Antibody Fv variants against ureidoglycolate hydrolase

The target, ureidoglycolate hydrolase: MFLNQGQPRFYLMRLPRRGLKFSQITRHTRCTQCLGSLHGKEWFIAVAPPADELQVDEIQAFRVPGDRFIKLEMGTWHAGPYFDHEEFIDFYNLELADTNLTDRETINLLQTYNLEFQIVP

The starting Fv: VH: QVQLVQSGAEVKKPGSSVKVSCKASGGSGRLGFLSWVRQAPGQGLEYLGWIQAKYDNTKYNEKFKGRVTITADKSTSTAYMELSSLRSEDTAVYYCARLVNSRGEFRESRDYWGQGTMVTVSS VL: DVVMTQSPLSLPVTLGQPASISCRSSQSLEYSGGINYLYWFQQRPGQSPRRLIYKASNRLSGVPDRFSGSGSGTDFTLKISRVEAEDVGVYYCMQAGYAIWTFGQGTKLEIK

The site on the target has an acidic stretch from Asp52 to Glu58, a hydrophobic patch formed by Val56, Tyr113, Leu115 and Phe117, and a segment from Glu105 to Thr112. VH covers most of the patch, VL meets the segment, and they share the acidic stretch. Antibody residues are marked VH or VL, with sequential numbering along each chain. All structures and effects here are computed predictions, not measurements, and real binding may differ.

1. The first mutant has leucine in place of VH Phe33, which rests against target Tyr113. Predicted affinity is higher, and this becomes the parent, the design that further substitutions build on. Leucine keeps the contact, while VH Asn57 gains a hydrogen bond to target Asn114. A smaller, more flexible hydrophobic side chain may fit better beside the tyrosine.

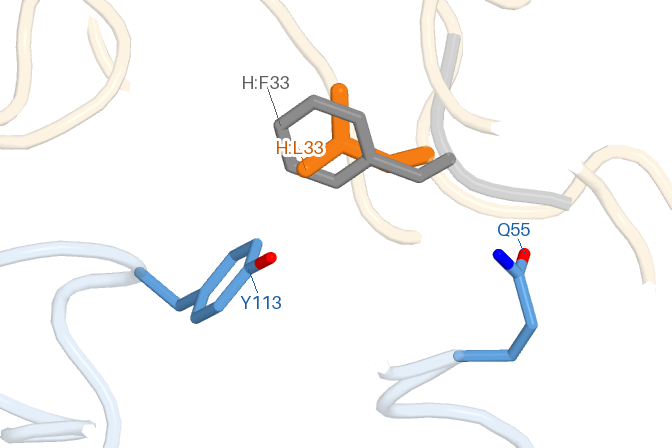
Leucine (orange) in place of VH Phe33 (gray), with target Gln55 and Tyr113 in blue. Here and below, any dashes link polar atoms that lie close in one sampled model; the text goes by what most predictions agree on, which may be fewer bonds.

2. Phenylalanine goes in place of VL Tyr98, which lies against target Gln111. The substitution is predicted to be tolerated, without gain, so the parent stays. The ring still meets Gln111, suggesting that the hydroxyl contributes little.

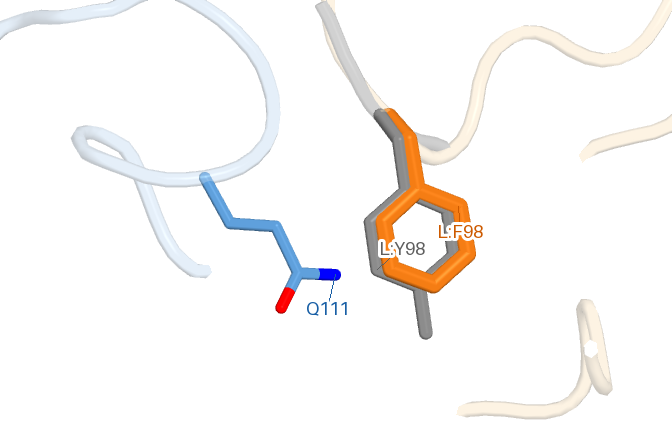
Phenylalanine in place of VL Tyr98, beside target Gln111.

3. This mutant carries isoleucine in place of VH Gln52, which hydrogen-bonds to the backbone of target Tyr113 and touches Leu115. The result is a predicted gain, and isoleucine is carried forward. It contacts both Val56 and Leu115 on the target. Covering these nonpolar residues probably outweighs losing the glutamine's hydrogen bond and those from VH Asn57 to target Tyr113 and Asn114.

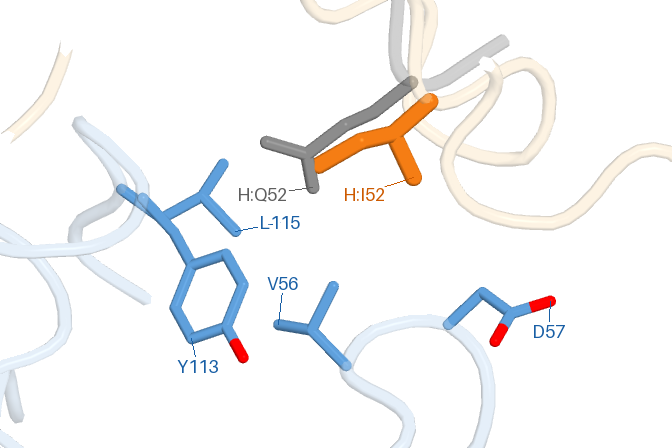
Isoleucine in place of VH Gln52, among target Val56, Asp57, Tyr113 and Leu115.

4. Two substitutions come together: lysine in place of VH Arg30, which forms a salt bridge with target Asp57, and glutamine in place of VH Trp50, which leans on target Tyr113. The pair is predicted to be damaging and is dropped. The lysine loses the bridge and only grazes target Glu58, while the glutamine hardly reaches Tyr113. Either loss, or both, could be responsible.

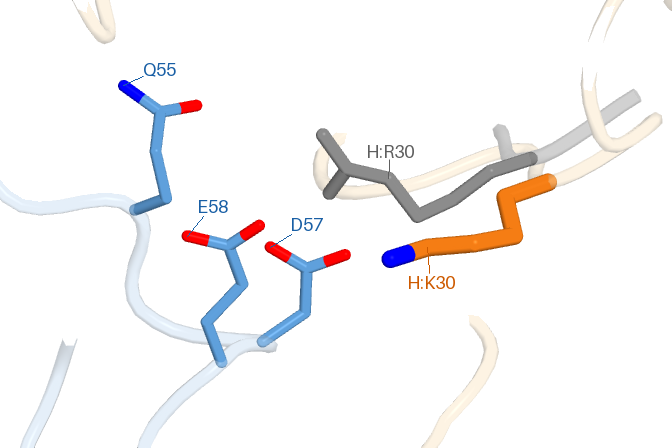
Lysine in place of VH Arg30, near target Gln55, Asp57 and Glu58.

5. Here methionine stands in place of VH Trp50, the neighbor of target Tyr113. Predicted affinity is about the same, and the parent keeps tryptophan. Methionine maintains the contact, although VL Trp101 loses its hold on target Thr112 and Tyr113. Nonpolar bulk seems sufficient here, even without a ring.

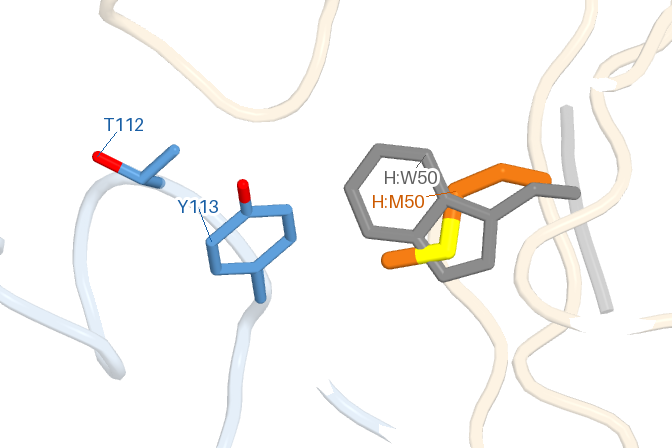
Methionine in place of VH Trp50, with target Thr112 and Tyr113.

6. Alanine in place of VH Gly32 is combined with threonine in place of VH Arg98. The glycine just brushes target Asp57, and the arginine has no consistent target contact. Together they are predicted to be advantageous, and both enter the parent. Neither new residue engages the target much, but VH Arg30 now reaches target Glu58 and VH Ser109 meets target Glu53. The benefit may come through loop positioning and cannot be assigned to either substitution.

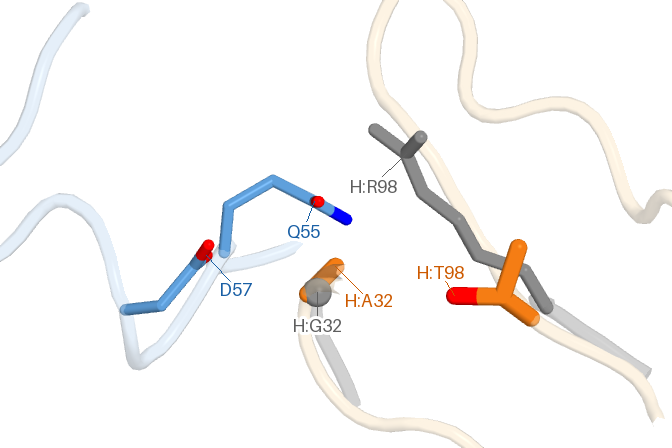
Alanine in place of VH Gly32 and threonine in place of VH Arg98, with target Gln55 and Asp57.

7. Histidine is put in place of VL Tyr98, the ring against target Gln111. Predicted affinity is lower, so tyrosine stays. Histidine still touches Gln111, though VH Ser109 loses contact with target Glu53. Since phenylalanine is tolerated, this position may prefer a larger, less polar ring than histidine offers.

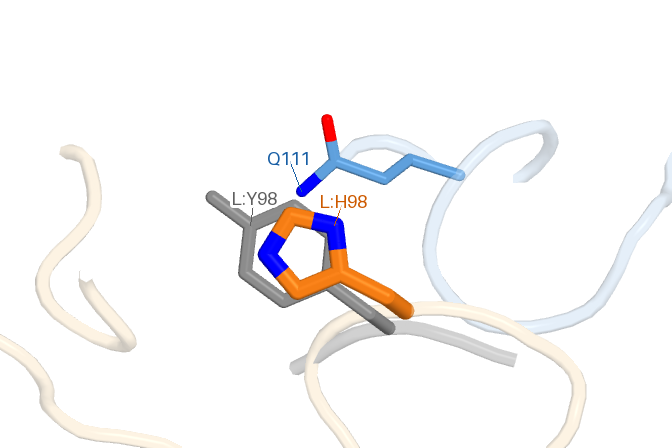
Histidine in place of VL Tyr98, beside target Gln111.

8. The next mutant has arginine in place of VH Asn57, which sits against target Leu115. The prediction is essentially unchanged, as is the parent. Arginine makes the same contact and finds no acidic partner, which may be why its charge adds nothing.

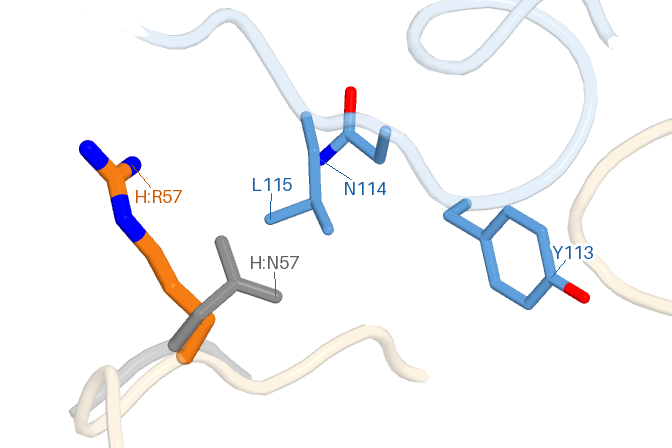
Arginine in place of VH Asn57, near target Tyr113, Asn114 and Leu115.

9. Arginine goes in place of VH Ser109, which contacts target Glu53. This is a predicted loss, and serine is retained. Yet the arginine forms a salt bridge with target Asp52, and VH Asn101 gains a hydrogen bond to target Glu53. These contacts do not explain the result; accommodating the long side chain may carry a cost.

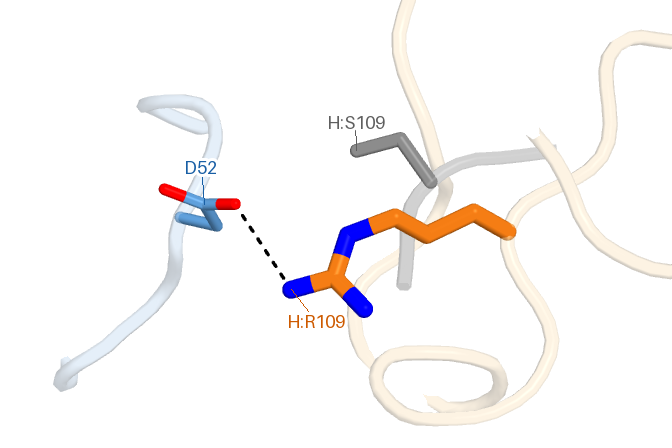
Arginine in place of VH Ser109, by target Asp52, with the parent overlaid on the mutant's pose.

10. This mutant puts glutamine in place of VL Gly33, which has only a glancing contact with target Arg104. It is predicted to be neutral and is not kept. Glutamine merely skims target Leu101, so the position is probably too peripheral to matter much.

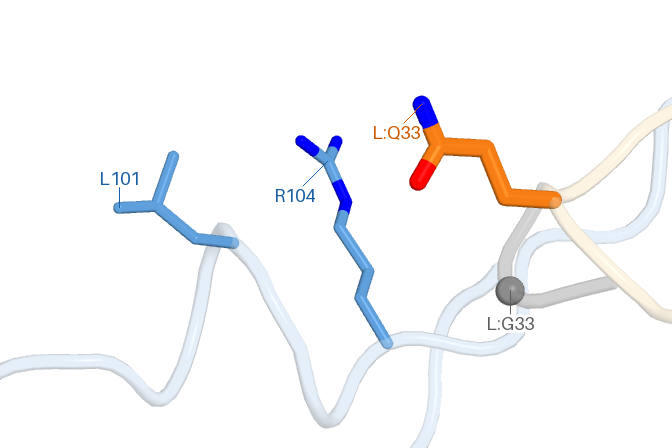
Glutamine in place of VL Gly33, near target Leu101 and Arg104.

11. Tyrosine in place of VH Asn101 is paired with arginine in place of VH Ser109. The old residues touch target Gln55 and Glu53, respectively. Predicted affinity falls, and the parent stands. Tyrosine scarcely meets Gln55, while arginine lies against target Asp52 and Glu53 without a salt bridge. Arginine alone is already unfavorable and could account for the loss, leaving tyrosine's own effect unclear.

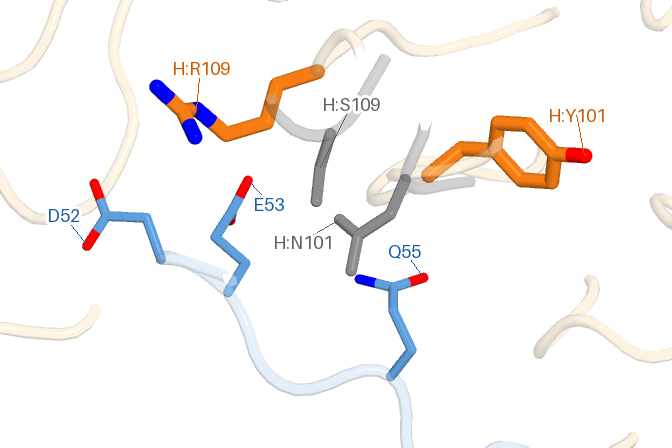
Tyrosine in place of VH Asn101 and arginine in place of VH Ser109, by target Asp52, Glu53 and Gln55, with the parent overlaid on the mutant's pose.

12. Histidine appears in place of VH Val100, which makes marginal contact with target Gln55. There is no clear predicted change, so valine remains. The histidine's backbone hydrogen-bonds to Gln55, and its loop gains hydrogen bonds to the backbone of target Asp52 and Glu53. However, VH Arg30 lets go of target Gln55 and Glu58, so the changes may cancel.

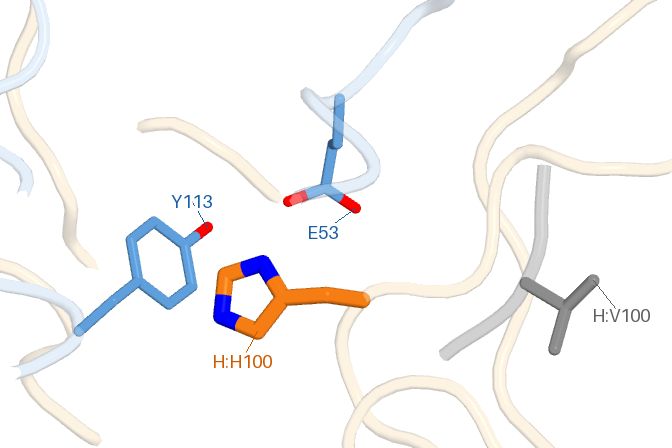
Histidine in place of VH Val100, with target Glu53 and Tyr113 and the parent overlaid on the mutant's pose.

13. Arginine is set in place of VL Ser32, which hydrogen-bonds to the backbone of target Thr106. The substitution is predicted to be tolerated but is not carried forward. Arginine rests on Thr106 without that bond, close to the like charge of target Arg104. New contacts from VL Tyr31 to target Gln24, Thr106 and Asn108 may compensate.

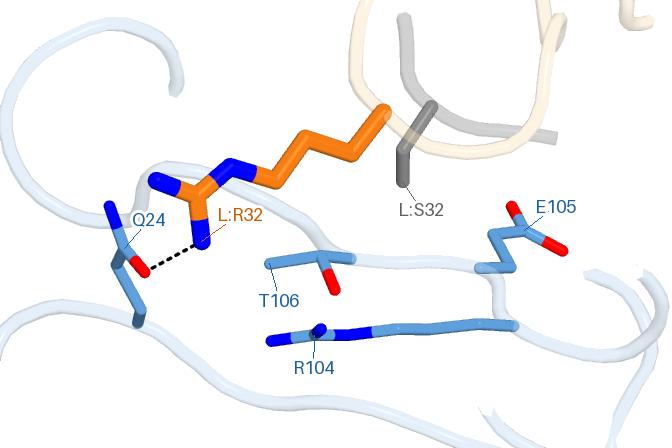
Arginine in place of VL Ser32, near target Gln24, Arg104, Glu105 and Thr106.

14. Leucine goes in place of VL Gly97, whose backbone hydrogen-bonds to target Gln111 and Thr112. Predicted affinity is higher, and leucine is kept. Only the Thr112 bond persists. Nearby, VL Tyr31 trades its hydrogen bond to target Gln111 for packing against Thr106 and Asn108, and VL Ser32 settles against target Thr106. Leucine may therefore act indirectly, by seating the neighboring loop on the target's strand.

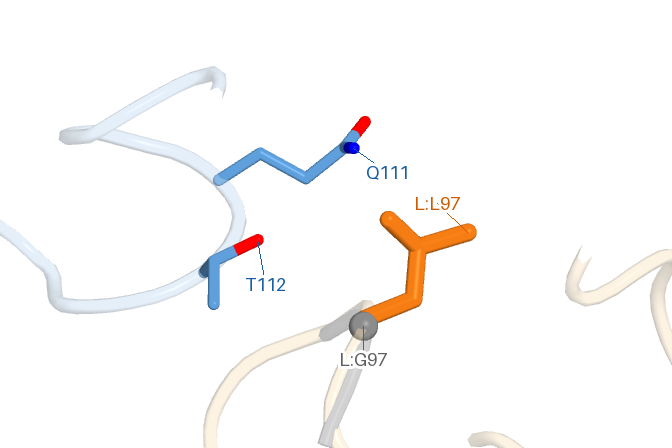
Leucine in place of VL Gly97, with target Gln111 and Thr112.

Mutant 14 ranks best overall: VH: QVQLVQSGAEVKKPGSSVKVSCKASGGSGRLALLSWVRQAPGQGLEYLGWIIAKYDNTKYNEKFKGRVTITADKSTSTAYMELSSLRSEDTAVYYCATLVNSRGEFRESRDYWGQGTMVTVSS VL: DVVMTQSPLSLPVTLGQPASISCRSSQSLEYSGGINYLYWFQQRPGQSPRRLIYKASNRLSGVPDRFSGSGSGTDFTLKISRVEAEDVGVYYCMQALYAIWTFGQGTKLEIK

It carries VH Ala32, Leu33, Ile52 and Thr98, plus VL Leu97. Its predicted affinity is far higher than that of the starting Fv, and its interface is modelled with confidence.

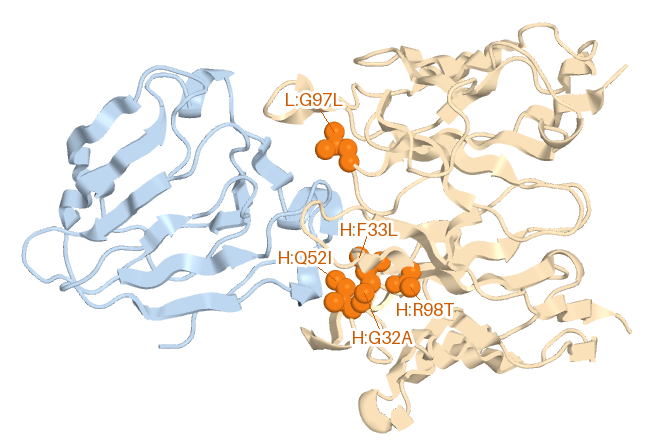
The whole final complex, with the target pale blue, the Fv pale orange and the substituted side chains as orange spheres.

Against this target, the predictions favor nonpolar side chains over Val56, Tyr113 and Leu115: leucine at VH 33, isoleucine at VH 52, and tryptophan or methionine at VH 50, alongside VH Tyr55 and VL Trp101. Near target Gln111 and Thr112, they favor leucine at VL 97 and tyrosine or phenylalanine at VL 98. VH Ala32 and Thr98 are supported only as a pair.

In the best model, the target's acids have basic partners: Asp57 with VH Arg30, Glu58 with VH Arg107, Glu53 with VL Arg51, and Glu105 with VL Lys55. Even so, none of the added arginines brings a predicted gain. The predictions argue against arginine in place of the small VH Ser109, histidine at VL 98, and the combination of lysine at VH 30 with glutamine at VH 50.